Researcher: The target is a response regulator from Burkholderiaceae, possibly a single domain of it: MDKRSHDMRTERCEIWNSRTAALAGPRRVLIVHSESSVGESFALLLAMRGFEAVQVGDARRALQMAARWRPQVLFVDTLIGDTRDHALARQLREALAQDGSEVDAALLVALAADARRDPRDVLYEAGYDGFCRRPCPVWWIYDVLKCFYTP

The starting minibinder is: MKQKKLAKQAVYAYRYFKNMLDSGEIKDEEGRQWAKLFVEELEEVLKEYAKENNNDEYLFLMQ

The two are predicted to dock like this:
Amino acid sequence: MDKRSHDMRTERCEIWNSRTAALAGPRRVLIVHSESSVGESFALLLAMRGFEAVQVGDARRALQMAARWRPQVLFVDTLIGDTRDHALARQLREALAQDGSEVDAALLVALAADARRDPRDVLYEAGYDGFCRRPCPVWWIYDVLKCFYTP
Amino acid sequence: MKQKKLAKQAVYAYRYFKNMLDSGEIKDEEGRQWAKLFVEELEEVLKEYAKENNNDEYLFLMQ
Repeated sequence: MDKRSHDMRTERCEIWNSRTAALAGPRRVLIVHSESSVGESFALLLAMRGFEAVQVGDARRALQMAARWRPQVLFVDTLIGDTRDHALARQLREALAQDGSEVDAALLVALAADARRDPRDVLYEAGYDGFCRRPCPVWWIYDVLKCFYTP
Repeated sequence: MKQKKLAKQAVYAYRYFKNMLDSGEIKDEEGRQWAKLFVEELEEVLKEYAKENNNDEYLFLMQ
């Protein structure tokens, strides 16, 4: 067996900061994706699985949803916003942290380009908890949510 | 009911992506791969809905 089998997980999809939901409540998932057909289809599939899922198409709406709707898991297309420094990830963290009563941080997952455009280390330093290279397998999205919401 | 409304929306989404794939209208490879993933998952979810609800109405609508 090739001892490099872990490279496949780091190249395509990885969560390096696993988190779990706080106590029971709405399972709110925000999908930030510029292509509405893609983002709305993810939201539909998640809704059929019992999540409250909403798609937004730009950074401004994503920040409004983070501050007001308070999603617990965010899947963010890295093409949204300023793609060079991934500032949207830090802005989302700040918006999500504004309510000082919440102890647990939300899970922030990049829907990333290939490794040349979105290197793993850059995504890590930008504040994402993990990533999946686009197009993301739907089963992985389900698995991330299952791990987060099923303590 | 909410699940019935979502199943109806799933049928329309399935037809949309299926038609786009069959027609060749999707120009980029990433878009085609998203559509393939959605077609497969929507079909699976609708089959599960039909089984759990003893209602195969939406399976016929996928055609």

Where do they meet?

Modeller: Two binder helices cover the target's helical face from Ser37 to Arg49, its Arg134–Pro137 loop, and nearby Val138 and Tyr142. Every structure and binding outcome here is computed, not measured.

Researcher: What does Trp34Glu do, in the binder's second helix?

Modeller: It is predicted to bind far worse. Trp34 lies against target Val38, Phe42, Arg134, Pro135 and Cys136, whereas the variant has no reliable placement. A charge probably suits this largely nonpolar patch poorly.

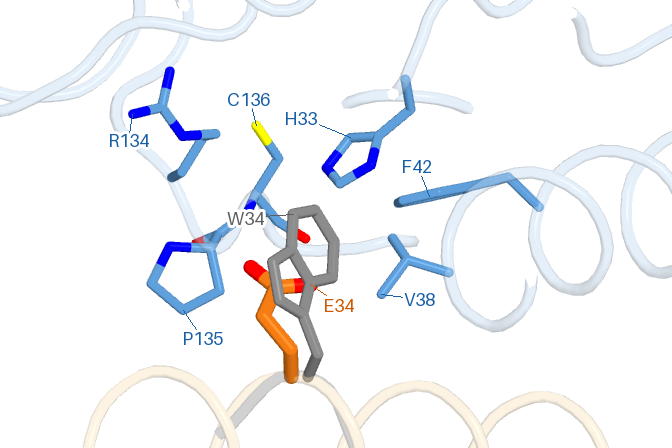
Trp34Glu overlaid on the earlier pose near target Val38, Phe42 and Pro135, with the old side chain gray, the new orange and target residues blue. The close-ups each come from a single predicted structure, whose polar contacts are dashed; only those that persist from model to model count as bonds in the text.

Researcher: And Leu6Val, in the first helix?

Modeller: That ranks lower. Leu6 touches target Leu44, Ala47 and Met48; valine, apparently too short, misses Leu44. Binder Glu41 also loses its salt bridge to target Arg49.

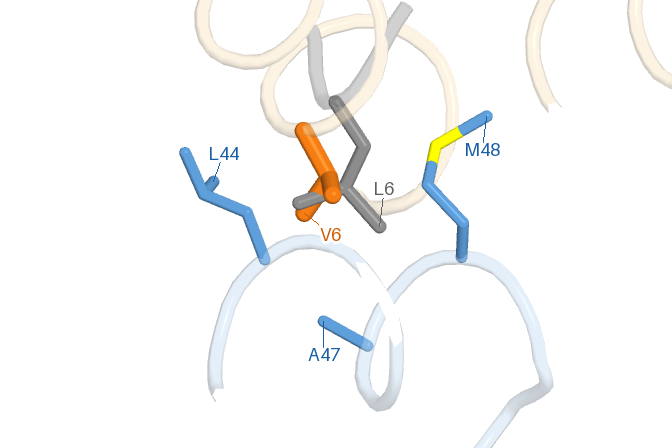
Leu6Val beside target Leu44, Ala47 and Met48.

Researcher: What about Glu48Asn, in the second helix?

Modeller: It ranks far lower, with no dependable binding geometry. Binder Glu48 only grazes target Arg49, so losing a negative charge there might matter, but the contacts don't explain such a drop.

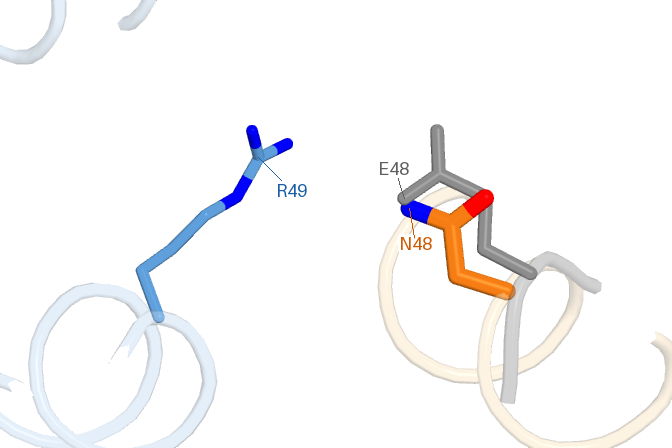
Glu48Asn overlaid on the earlier pose near target Arg49.

Researcher: How does Ala13Met fare, in the first helix?

Modeller: It is predicted to bind better and becomes the current lead. Alanine hardly reaches target Leu44, while methionine rests against it, plausibly burying more nonpolar surface.

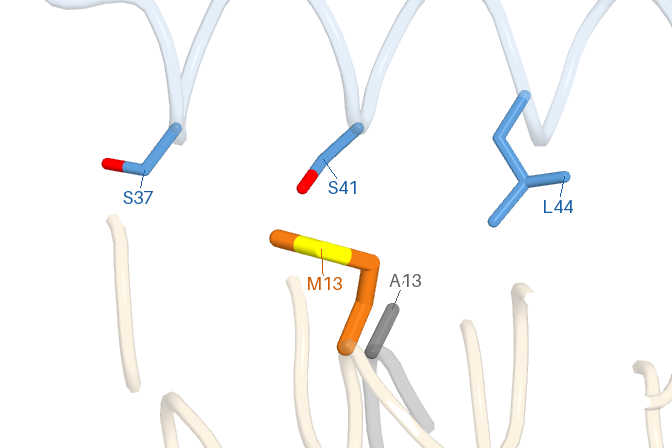
Ala13Met with target Ser37, Ser41 and Leu44.

Researcher: What about Leu6Val/Trp34Glu/Glu41Asp?

Modeller: This variant falls far below the current lead and has no trustworthy pose. Binder Glu41 normally touches target Leu45 and Val138, pairs with Arg49 and hydrogen-bonds to Tyr142. Aspartate has less reach, but the other two mutations each hurt alone, so its effect is unknown.

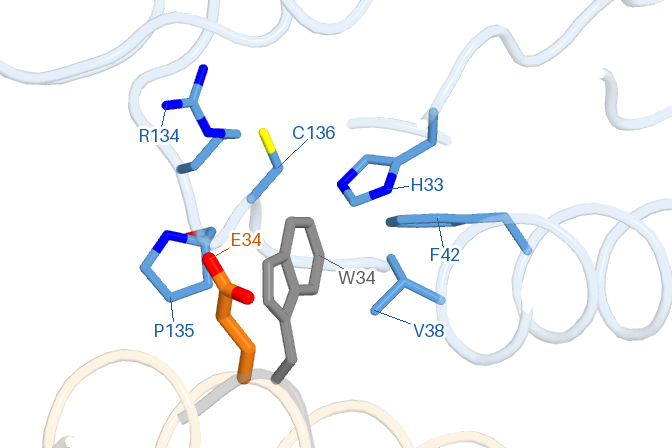
Trp34Glu from this variant, overlaid on the earlier pose near target Val38, Phe42 and Pro135.

Researcher: And Ala10Gly/Phe38Leu/Glu41Gln?

Modeller: It ranks about the same, so the current lead stays. In the first helix, Gly10 still brushes target Leu44 but no longer Met48. In the second, Leu38 keeps target Val38 and Ser41 but loses Phe42 and Leu45. Gln41 gives up the Arg49 and Tyr142 bonds, meeting target Pro137 and Trp139 and hydrogen-bonding to Val138's backbone. Gains toward the loop may offset the losses.

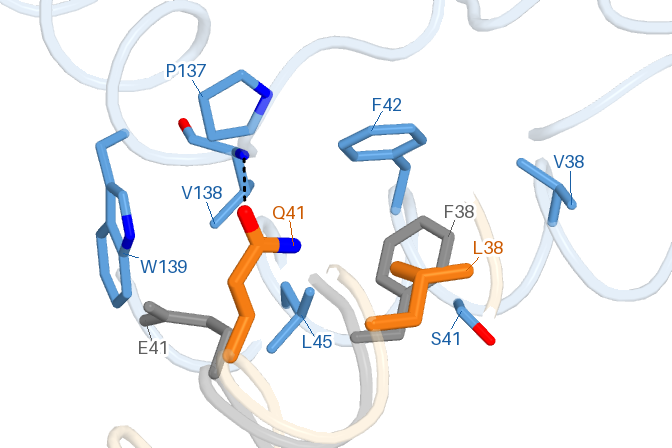
Glu41Gln and Phe38Leu with target Val38, Phe42, Leu45, Val138 and Trp139.

Researcher: What happens with Gln3Leu/Trp34Glu/Phe38Leu?

Modeller: Predicted binding is far worse. The binder sits differently: Glu34 pairs with target Arg49 and touches Trp139, while Leu38 moves to Tyr142. Near the binder's N-terminus, Leu3 lacks glutamine's faint contact with target Ala47 and Met48. Removing both aromatics may release the original pose, and the new salt bridge doesn't make up for it.

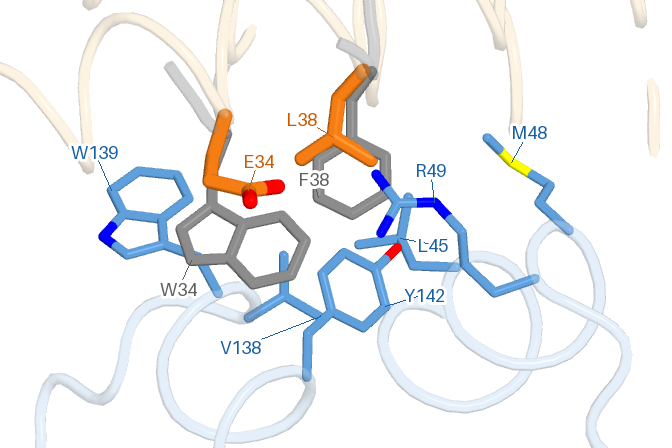
Phe38Leu and Trp34Glu near target Arg49, Trp139 and Tyr142, with the old binder overlaid on the new pose.

Researcher: What about Leu37Gln, in the second helix?

Modeller: It ranks far lower. Binder Leu37 leans on target Pro135, and with glutamine no convincing complex emerges. The proline ring probably needs a nonpolar partner.

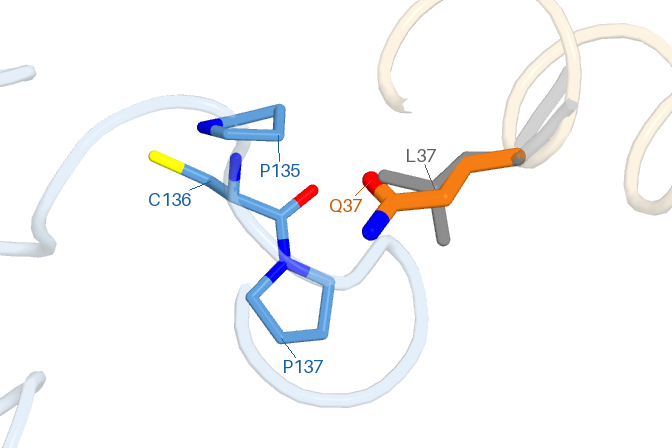
Leu37Gln overlaid on the earlier pose beside target Pro135, Cys136 and Pro137.

Researcher: And Leu6Tyr?

Modeller: Tyrosine ranks higher, giving a new current lead. It meets the same target Leu44, Ala47 and Met48, perhaps covering them more broadly. Binder Leu37 also gains target Cys136 and Pro137, although binder Met13 leaves Leu44.

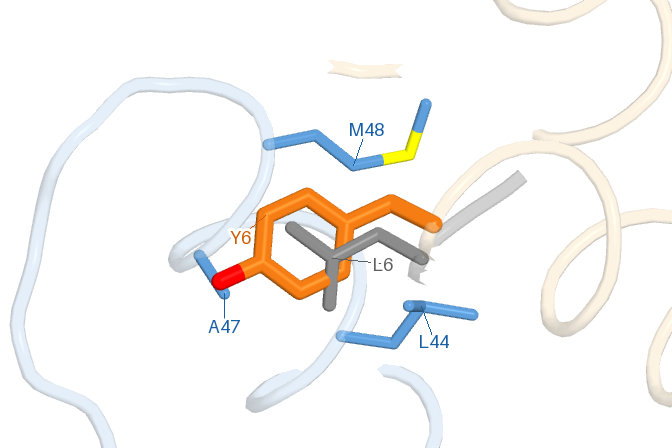
Leu6Tyr against target Leu44, Ala47 and Met48.

Researcher: How about Tyr6Ile/Val11Ala/Gly31Phe?

Modeller: The combination is predicted to bind far worse, and its placement is uncertain. It removes the ring from target Leu44, Ala47 and Met48, while binder Val11 and Gly31 had no stable target contacts to lose. The contacts don't identify a cause.

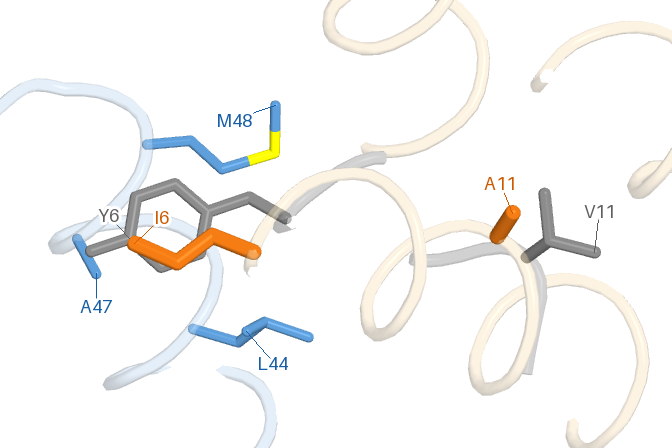
Tyr6Ile and Val11Ala, with target Leu44, Ala47 and Met48.

Researcher: And Tyr6Ile/Gly31Phe/Leu37Phe?

Modeller: This one ranks higher and takes over as the current lead. Ile6 holds target Leu44 and Met48, Phe31 reaches from the second helix to target Glu35 and Val38, and Phe37 covers Pro135, Cys136 and Pro137 as leucine did. Binder Met13 regains Leu44. Aromatic rings often stack well on proline, but no mutation is isolated. The contrast with the previous variant could reflect keeping Val11, adding Phe37, or both.

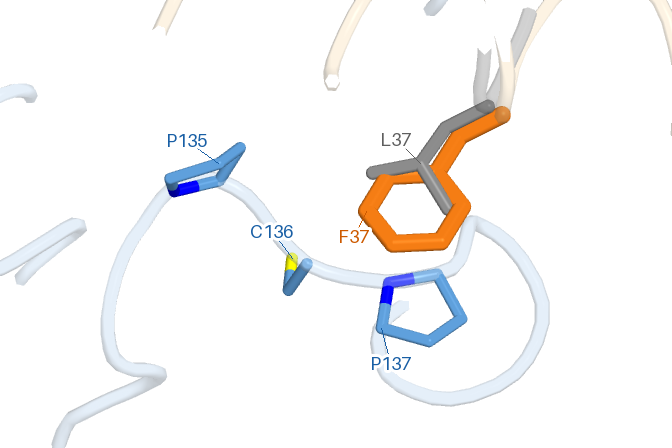
Leu37Phe against target Pro135, Cys136 and Pro137.

Researcher: What does Ala10Leu do?

Modeller: It is predicted to bind better and is carried forward. Alanine touches only target Met48; leucine spans Leu44, Leu45 and Met48, probably filling a hydrophobic gap. Binder Gln3 and Tyr49 also settle against Met48 and Ile6 gains Ala47, while Met13 again leaves Leu44.

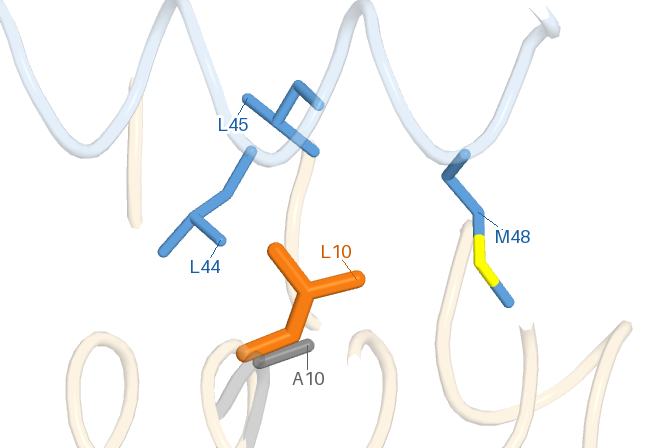
Ala10Leu with target Leu44, Leu45 and Met48.

Researcher: What about Trp34Glu/Phe38Leu/Phe60Lys?

Modeller: It ranks far lower, without a reliable pose. Both replaced interface rings had covered target Val38 and Phe42, while Phe60, in the binder's third helix, had no lasting target contact. Glu34 alone could account for the drop, given its earlier result.

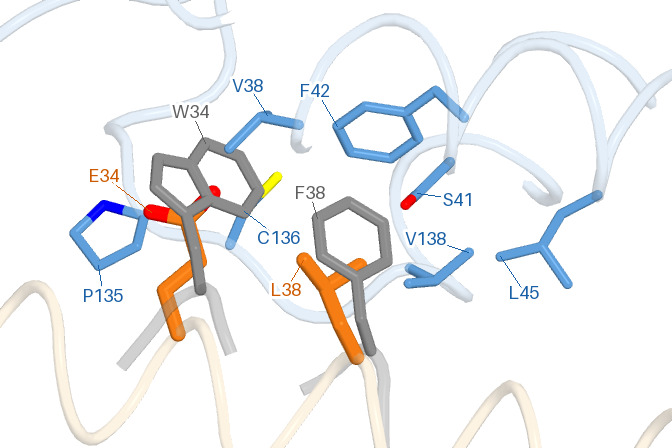
Trp34Glu and Phe38Leu overlaid on the earlier pose near target Val38, Phe42 and Leu45.

Researcher: And Gln9Ile/Phe31Ile/Phe37Met?

Modeller: Binding is predicted to be far worse, with no clear docking position. In the current lead, first-helix Gln9 touches target Leu44, Phe31 meets Glu35 and Val38, and Phe37 covers the proline loop. All three replacements are nonpolar, so shape may matter, but the blame can't be divided.

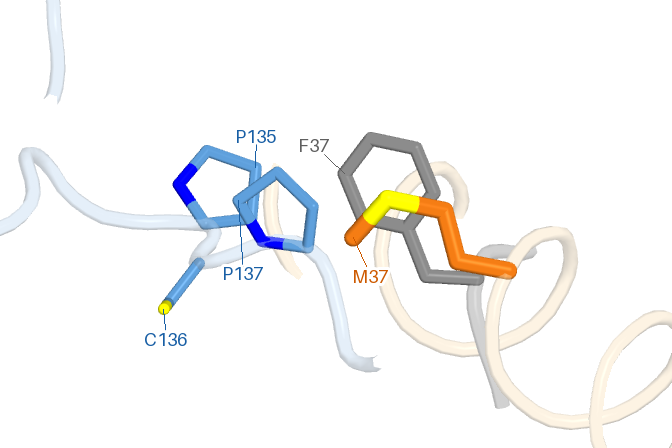
Phe37Met beside target Pro135, Cys136 and Pro137.

Researcher: How does Gln3Lys/Trp34Met/Leu42Ile fare?

Modeller: It ranks higher and becomes the current lead. Lys3 keeps target Met48, and second-helix Ile42 keeps Leu45. Met34 loses target Arg134 but retains Val38, Phe42, Pro135 and Cys136, suggesting that this patch accepts nonpolar bulk without a ring. The contacts don't reveal what brings the gain.

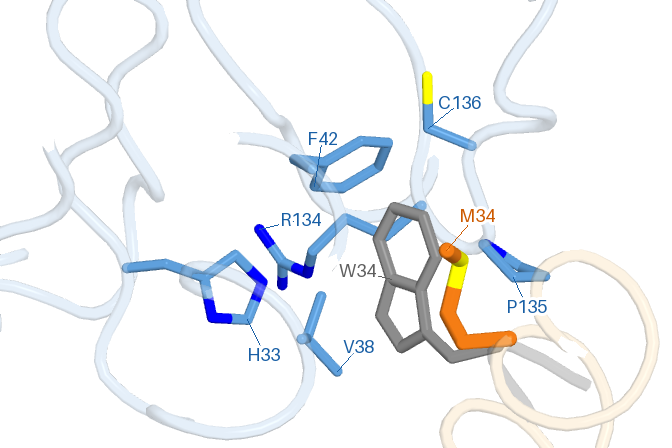
Trp34Met with target Val38, Phe42, Arg134, Pro135 and Cys136.

Researcher: What about Phe17Leu/Glu30Leu/Phe38Tyr?

Modeller: That ranks far lower. First-helix Leu17 only skims target Ser37 and Ser41, which phenylalanine covered. Second-helix Leu30 still touches target Arg134 and Pro135 but cannot form glutamate's salt bridge to Arg134. Tyr38 keeps its neighbours while bringing a hydroxyl into mostly nonpolar surroundings, and binder Met34 loses target Phe42. Any of these could contribute.

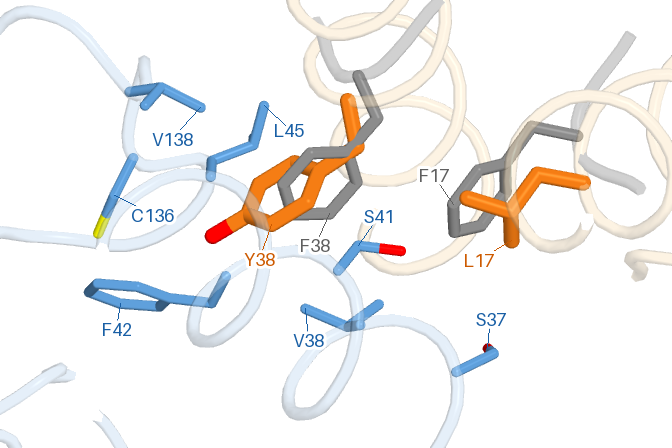
Phe38Tyr and Phe17Leu with target Ser37, Val38, Ser41, Phe42 and Leu45.

Researcher: Which design comes out best overall?

Modeller: The one carrying Gln3Lys/Leu6Ile/Ala10Leu/Ala13Met/Gly31Phe/Trp34Met/Leu37Phe/Leu42Ile. It ranks far above the start and has a confidently predicted interface, with Met13 now against target Ser37. Its sequence is: MKKKKIAKQLVYMYRYFKNMLDSGEIKDEEFRQMAKFFVEEIEEVLKEYAKENNNDEYLFLMQ

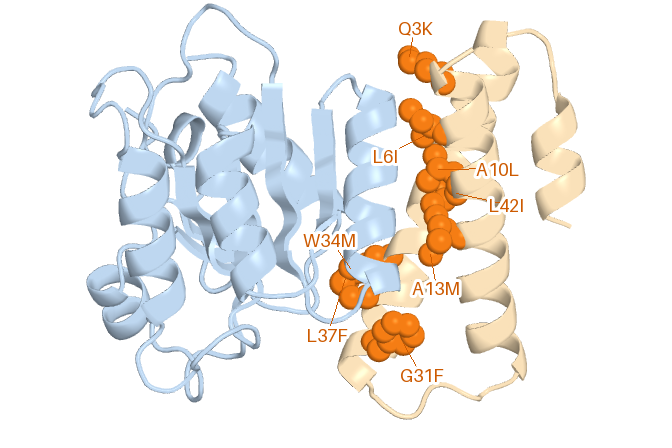
The final complex, with the target pale blue, the binder pale orange and side chains that differ from the start as orange spheres.

Researcher: So what does this target want from a binder?

Modeller: The predictions favor broad nonpolar coverage. Against target Leu44, Leu45 and Met48, that means leucine at binder position 10 and a side chain at 6 that reaches Leu44, such as tyrosine or isoleucine. Methionine is preferred over alanine at 13. Target Val38, Phe42 and the proline loop suit methionine or tryptophan at binder position 34 and phenylalanine or leucine at 37.

The best design also has phenylalanines at 17, 31 and 38, Glu30 paired with target Arg134, and Glu41 hydrogen-bonded to target Tyr142, though none of these is tested alone. The predictions argue against glutamate at binder position 34, glutamine at 37, valine at 6 and, for less clear reasons, asparagine in place of Glu48.